The target is a DUF2577 family protein from Veillonella, or possibly one domain of it. The site spans a helix near its N terminus, the loop that follows, and a neighbouring patch of strands and loops.

Target sequence: MEDWHALMANEFRNRDNPKPMGCILGKVQAIGDNWLVTIRNGTFKIDKTNGYICNQILRHEAEYTYEHSGTTTVGGCLGGPNTNYSSKGSGKLHIKPIWKVGDLVKVTPDESGQHYFIDDIVR

Starting minibinder, 64 residues in three helices: SHYHASILETVEIQVDFMRRYGVSIDEVEAVVRELVAEGFNIPSSERNFREMRRQVEEAMAALQ

Co-folded model of the target and the binder:
Amino acid sequence: MEDWHALMANEFRNRDNPKPMGCILGKVQAIGDNWLVTIRNGTFKIDKTNGYICNQILRHEAEYTYEHSGTTTVGGCLGGPNTNYSSKGSGKLHIKPIWKVGDLVKVTPDESGQHYFIDDIVR
Amino acid sequence: SHYHASILETVEIQVDFMRRYGVSIDEVEAVVRELVAEGFNIPSSERNFREMRRQVEEAMAALQ
């Protein structure tokens, strides 16, 4: 039997040069209070103990404004004078969580590789 | 800190070797601890070892 200890140590030695840690593709396995995301084909689990969810995925509020203007015909197609109108307003959207089980997500590790950010849903 | 292997990478290697060689979680963890003692820059606080062990245990359970 080959000495598996030496083989395992070599795996770490082959990684002794720093590599940039890029974004990782994750899969949503559960949502809600006990949410779960997995990466690396399920080998590594991210939950509330080691991860954070970007606000856009969770329930949040977004403010909006709108402005709309134009002209319209009063009194019929060609028979009435043109009237300018302008409308604007603002409000808040109460956005429900946008992720569901089975969704793919972009995962970003922190500098130390100890915490993971769930950035956004990807398609 | 300046790690040469992340928790993610360390977990992957442990799971891979447990699968390929049928060795126990205690055995693969011992190798990681020996490497830390030799000066490899791997996350090595007891919190980090607990997290790595949790991840390895959950990954191996999912393979059942």
């Amino acid at each position: 039997m080959e000495d598996w200890h030496a083989l395992m140590a070599n795996e770490f030695r082959n990684r002794d040069n720093p590599k940039p840690m890029g974004c990782i593709l994750g899969k949503v396995q559960a949502i809600g209070d006990n949410w779960l995301v997995t990466i690396r084909n399920g080998t590594f689990k991210i939950d509330k103990t080691n991860g954070y969810i970007c606000n856009q995925i969770l329930r949040h509020e977004a403010e909006y404004t709108y402005e709309h203007s134009g002209t319209t015909t009063v009194g019929g197609c060609l028979g009435g004078p043109n009237t300018n109108y302008s409308s604007k307003g603002s409000g808040k959207l109460h956005i429900k969580p946008i992720w569901k089980v089975g969704d793919l997500v972009k995962v970003t590790p922190d500098e130390s590789g100890q915490h993971y950010f769930i950035d956004d849903i990807v398609r | 800190s300046h790690y040469h292997a992340s928790i993610l990478e360390t977990v992957e290697i442990q799971v891979d070797f447990m699968r390929r060689y049928g060795v126990s979680i205690d055995e693969v963890e011992a190798v990681v601890r020996e490497l830390v003692a030799e000066g490899f820059n791997i996350p090595s606080s007891e919190r980090n070892f607990r997290e790595m062990r949790r991840q390895v245990e959950e990954a191996m359970a999912a393979l059942q």

Every structure and binding outcome here is computed, not measured. Each variant makes replacements in the template, the best binder so far.

Problem: True or false: with I to F at position 7 and E to R at position 51, predicted binding weakens.

Solution: False; it is predicted to be far stronger. Binder F7 keeps isoleucine's contacts with target F44 and Q114, adds G113, and forms a backbone hydrogen bond with S112. Position 51 loses its hydrogen bond to target N50. The broad ring plausibly fits the loop better, though neither replacement is tested alone. Both enter the template.

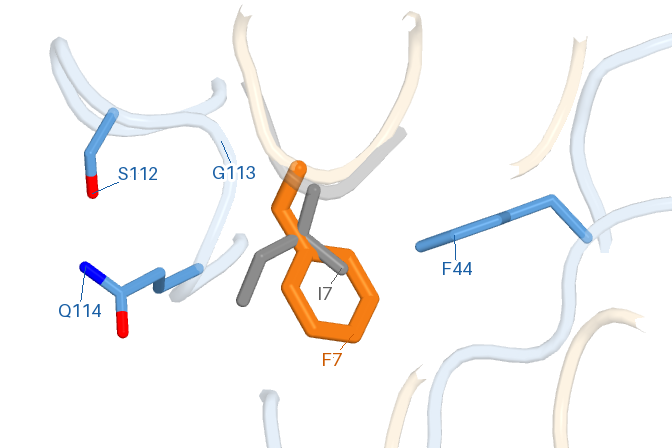
I to F at position 7 beside target F44, S112, G113 and Q114, with the old side chain gray, the new orange and target residues blue. Dashes in these pictures mark polar contacts in a single prediction; the text follows the consensus of the predictions, so the two can differ.

Problem: Verdict on F to Y at position 7, I to V at 13 and R to H at 51?

Solution: Highly detrimental to predicted binding. Binder Y7 shifts its backbone hydrogen bond from target S112 to G113, the shorter V13 loses target E11 and R15, and H51 meets target T49. Reduced packing or the added hydroxyl may be responsible.

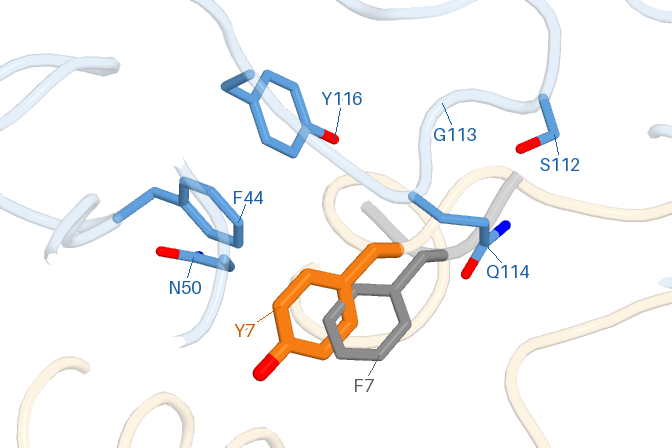
F to Y at position 7, near target F44, S112, G113 and Q114.

Problem: Keep, cut or indifferent: F to L at position 7 with L to V at 8?

Solution: Cut; modelled binding worsens greatly. Binder L7 retains only target F44, giving up the S112 to Q114 loop. Binder V8 trades target R40 for M21, I39 and Y116, which apparently cannot compensate.

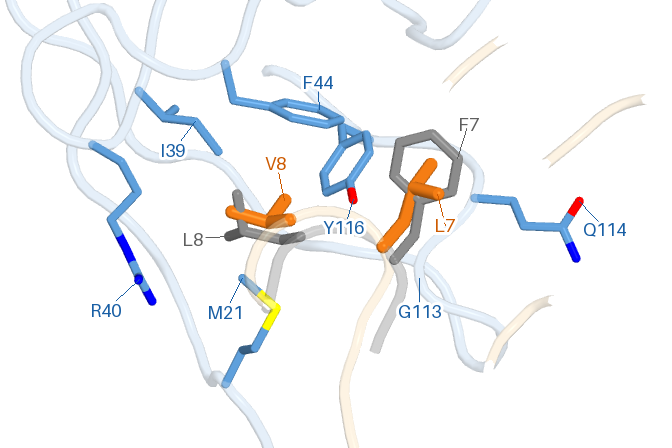
F to L at position 7 and L to V at 8, among target M21, I39, F44 and Y116.

Problem: How do F to I at position 7, E to K at 12 and F to L at 17 look for binding?

Solution: Very poor in the prediction, which finds no reliable placement for the binder. Two interface rings disappear, and lysine puts a positive charge where binder E12 paired with target R40, so repulsion may contribute.

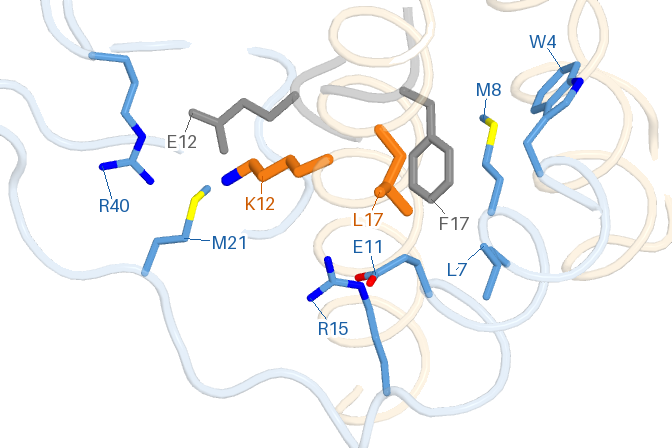
F to L at position 17 and E to K at 12, laid onto the template's pose near target L7, M8, E11 and R40.

Problem: How would L to V at position 8 and F to L at 17 change engagement with the target?

Solution: They greatly weaken predicted engagement. Binder V8 reaches more target residues, including M21 and Y116, while L17 exchanges target L7 for F12. Binder F7 also loses its hydrogen bond to target S112. More neighbours need not mean a better fit.

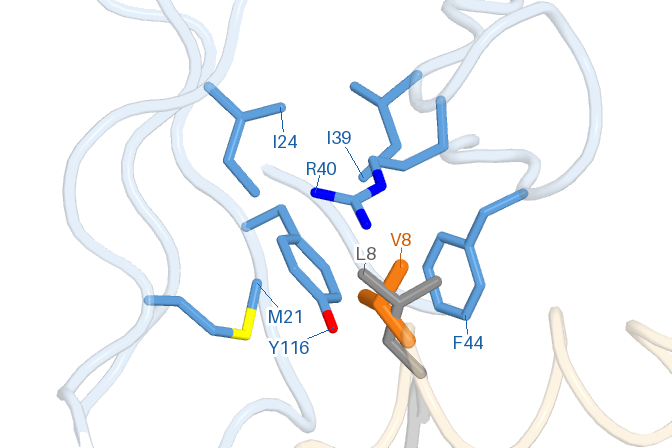
L to V at position 8, among target M21, I39, R40, F44 and Y116.

Problem: True or false: with A to L at position 5 and L to V at 8, predicted binding falls below the template's.

Solution: True, it is predicted to bind less well. Binder L5 adds target R15 and P18, and V8 adds target M21 and Y116. However, binder E9 loses its salt bridge to target R15, and F7 its bond to target S112. Those polar losses may outweigh the extra packing.

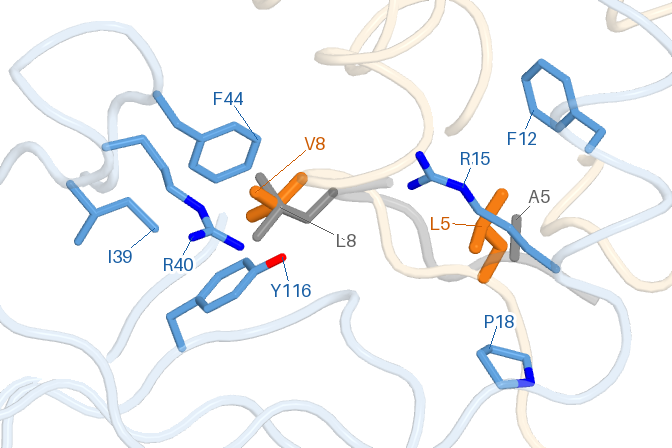
A to L at position 5 and L to V at 8, with target F12, R15, P18 and F44.

Problem: Verdict on V to F at position 11 and R to T at 54?

Solution: Beneficial for predicted binding. Valine touched only target F44, whereas binder F11 covers T43 too. Binder R54 only grazed the target and T54 makes no lasting contact, so the larger ring is the likelier, though unproven, explanation. Both join the template.

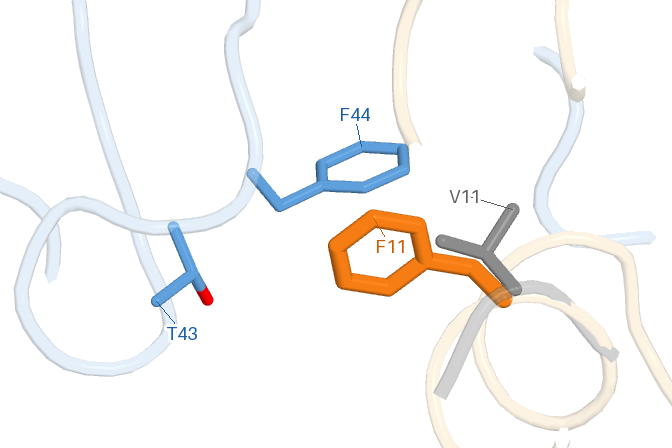
V to F at position 11, beside target T43 and F44.

Problem: Keep, cut or indifferent: A to L at position 5, L to V at 8 and F to L at 17?

Solution: Cut; computed binding drops sharply. Binder L5 gains no partner, V8 loses target I39 and R40, and L17 again swaps target L7 for F12. The salt bridge from binder E9 to target R15 also goes, suggesting a looser fit along the first helix.

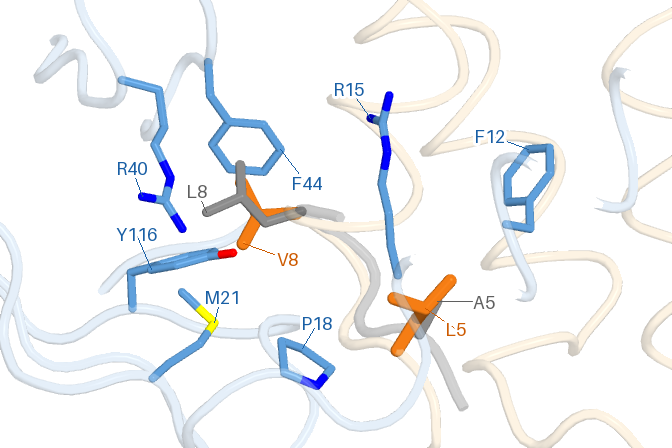
A to L at position 5 and L to V at 8, near target F12, M21, R40 and F44.

Problem: How do L to I at position 35, F to V at 40 and E to D at 58 look for binding?

Solution: Promising: predicted binding improves. Binder I35 still touches target A9 and F12, D58 preserves the salt bridge to target K45, and position 40 moves from target R13 to F12. Elsewhere, binder Y3 and E9 gain target P18, and E9 bonds to the backbone of target K19. The benefit may be indirect. All three are carried forward.

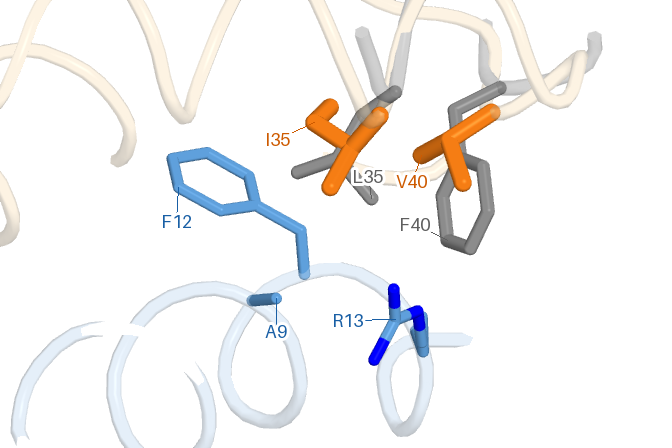
L to I at position 35 and F to V at 40, with target A9, F12 and R13.

Problem: How would L to G at position 8 and E to F at 12 change engagement?

Solution: They weaken modelled engagement severely, leaving no trustworthy bound arrangement. Glycine removes the side chain that lay against target M21, I39, R40 and F44, and may loosen the helix. Phenylalanine cannot supply the charge that paired with target R40.

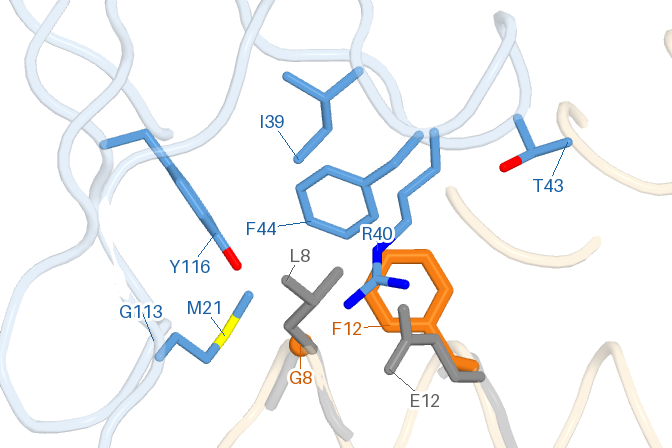
L to G at position 8 and E to F at 12, with target M21, I39, R40 and F44.

Problem: True or false: with A to M at position 5, E to F at 12 and I to H at 13, predicted binding declines.

Solution: True, and the predicted decline is large. Binder M5 rests against target F12 and R15. Binder F12 touches target R40 without a salt bridge, and H13 hydrogen-bonds to target E11 but loses M8. The lost charge pair and nonpolar packing probably matter more than these gains.

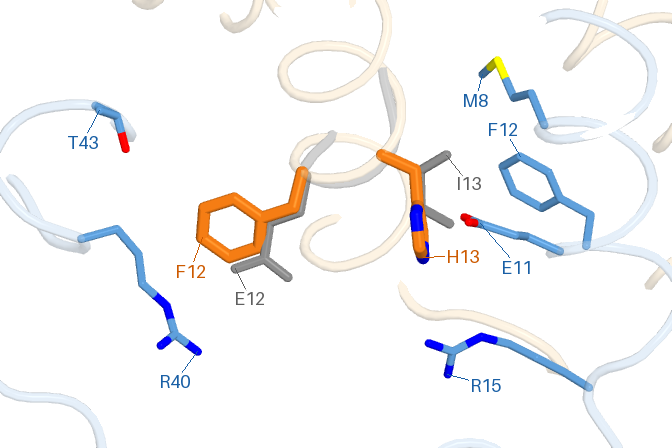
I to H at position 13 and E to F at 12, near target M8, E11, F12 and R40.

Problem: Verdict on H to Y at position 4, V to A at 23 and Q to Y at 55?

Solution: Strongly detrimental in the prediction. Binder Y4 only brushes target R15, while A23 still meets target W4. Binder Y55 bonds to target N50 instead of the K45 backbone, and E9 loses target P18 and K19. Giving up those backbone anchors may be costly.

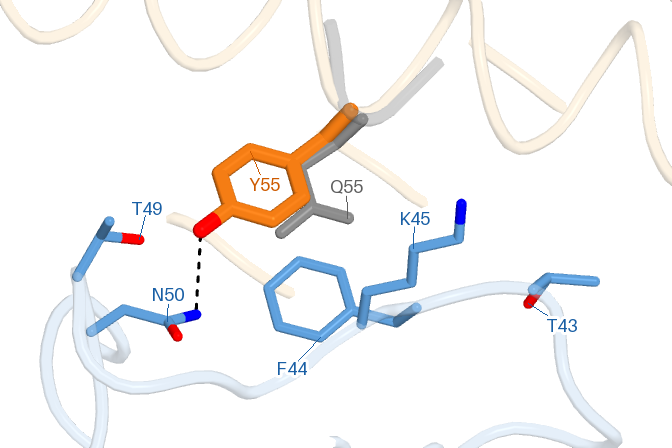
Q to Y at position 55, beside target F44, K45 and N50.

Problem: Keep, cut or indifferent: S to R at position 6 with E to V at 9?

Solution: Cut; expected binding is much worse. Binder R6 bonds to the backbone of target D16 but leaves S112. Binder V9 touches target R15, yet its nonpolar side chain can reproduce neither glutamate's salt bridge there nor its hydrogen bond to target K19.

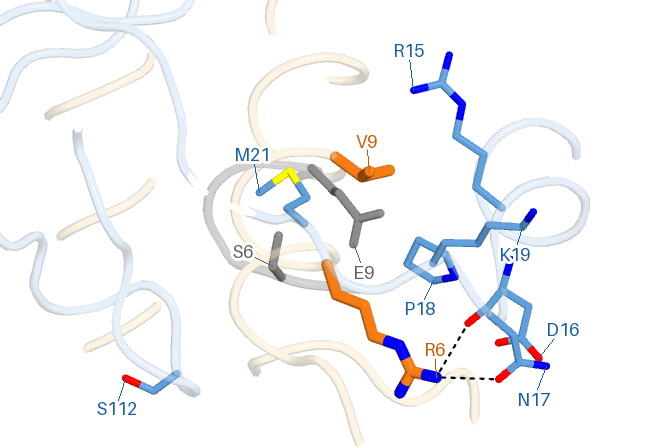
S to R at position 6 and E to V at 9, with target R15, D16, P18 and K19.

Problem: How do A to G at position 5, L to H at 8 and Q to S at 55 look for binding?

Solution: Very poor; predicted binding deteriorates and the binder's placement becomes uncertain. Polar histidine probably suits the greasy patch around target I39 and F44 badly, and serine may be too short to reach the target's K45 backbone.

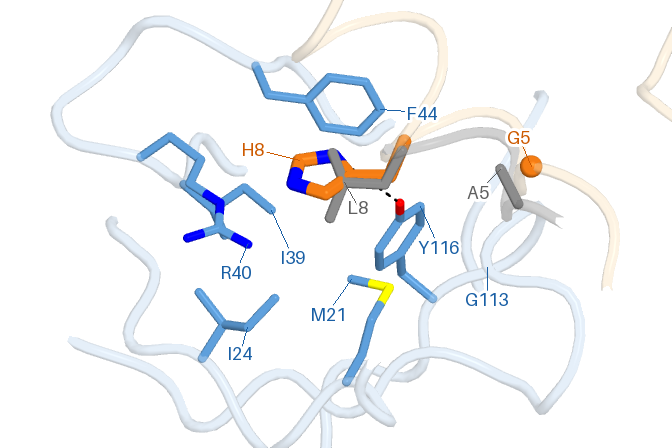
L to H at position 8 and A to G at 5, with target M21, I39 and F44.

Problem: How would H to R at position 4, E to D at 12 and E to Y at 27 change engagement?

Solution: They greatly weaken computed engagement, and the binder shifts. Position 4 moves from target R15 to E2, while binder D12 and Y27 no longer hold target R40 and W4, respectively. Aspartate keeps the charge but may lack the reach.

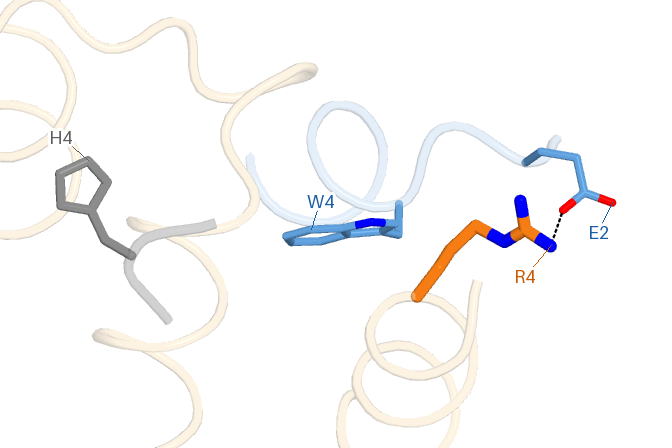
H to R at position 4 near target E2 and W4, with the old binder laid onto the new pose.

Problem: True or false: with E to K at position 9 and V to I at 28, predicted binding falls short of the template's.

Solution: True; it is predicted to be far weaker, with no dependable model of the complex. Lysine may repel target R15, glutamate's former partner, and the larger isoleucine could crowd target M8.

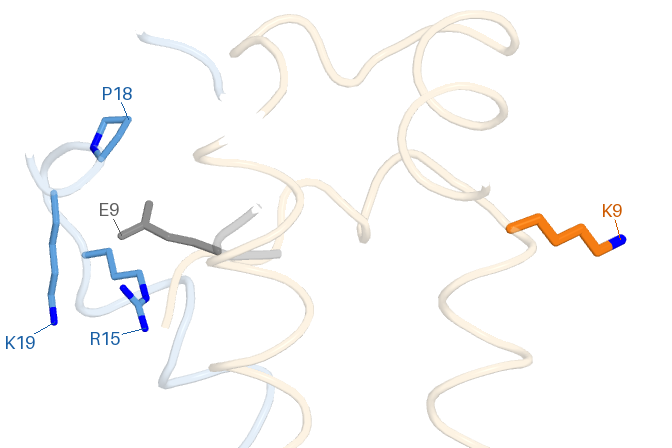
E to K at position 9, laid onto the template's pose beside target R15, P18 and K19.

Problem: Verdict on E to V at position 9 and V to Y at 31?

Solution: Very detrimental to modelled binding. Binder Y31 gains a hydrogen bond to the backbone of target H5 but loses A9. Binder V9 again forfeits the polar links to target R15 and K19, a plausible cause shared with the earlier valine variant at this position.

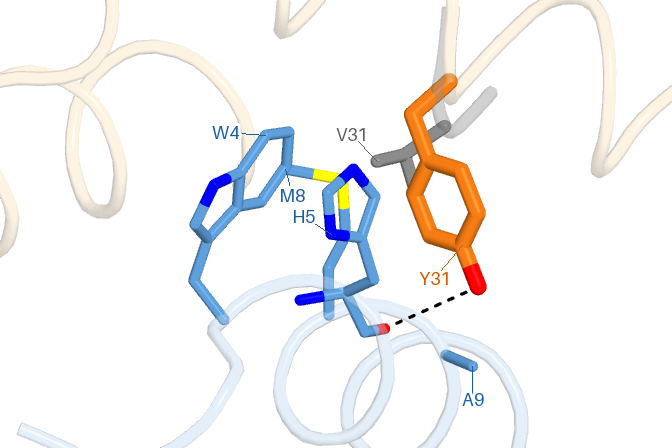
V to Y at position 31, among target W4, H5, M8 and A9.

The best design overall is the template carrying F7, F11, I35, V40, R51, T54 and D58. It is predicted to bind far better than the start, with a confidently modelled interface.

Final sequence: SHYHASFLETFEIQVDFMRRYGVSIDEVEAVVREIVAEGVNIPSSERNFRRMRTQVEDAMAALQ

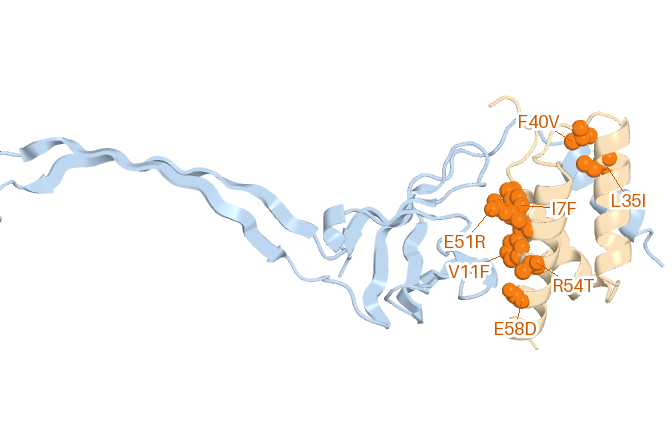
The final complex, with the target pale blue, the binder pale orange and side chains that differ from the start as orange spheres.

The predictions favor a binder whose first helix carries much of the interface: phenylalanines at 7 and 11 and leucine at 8 around target F44, with isoleucine at 13 and phenylalanine at 17 against the target's helix. Compact nonpolar side chains at 31, 35 and 40 cover more of that helix. Glutamates at 9 and 12 pair with target R15 and R40, while glutamine at 55 and an acid at 58 hold target K45.

Because replacements came in groups, individual preferences remain inferences. Still, the predictions argue against neutralizing or reversing either glutamate, shortening the one at 12, shrinking side chains at 7, 8, 13 or 17, and putting polar groups at 7, 8 or 13.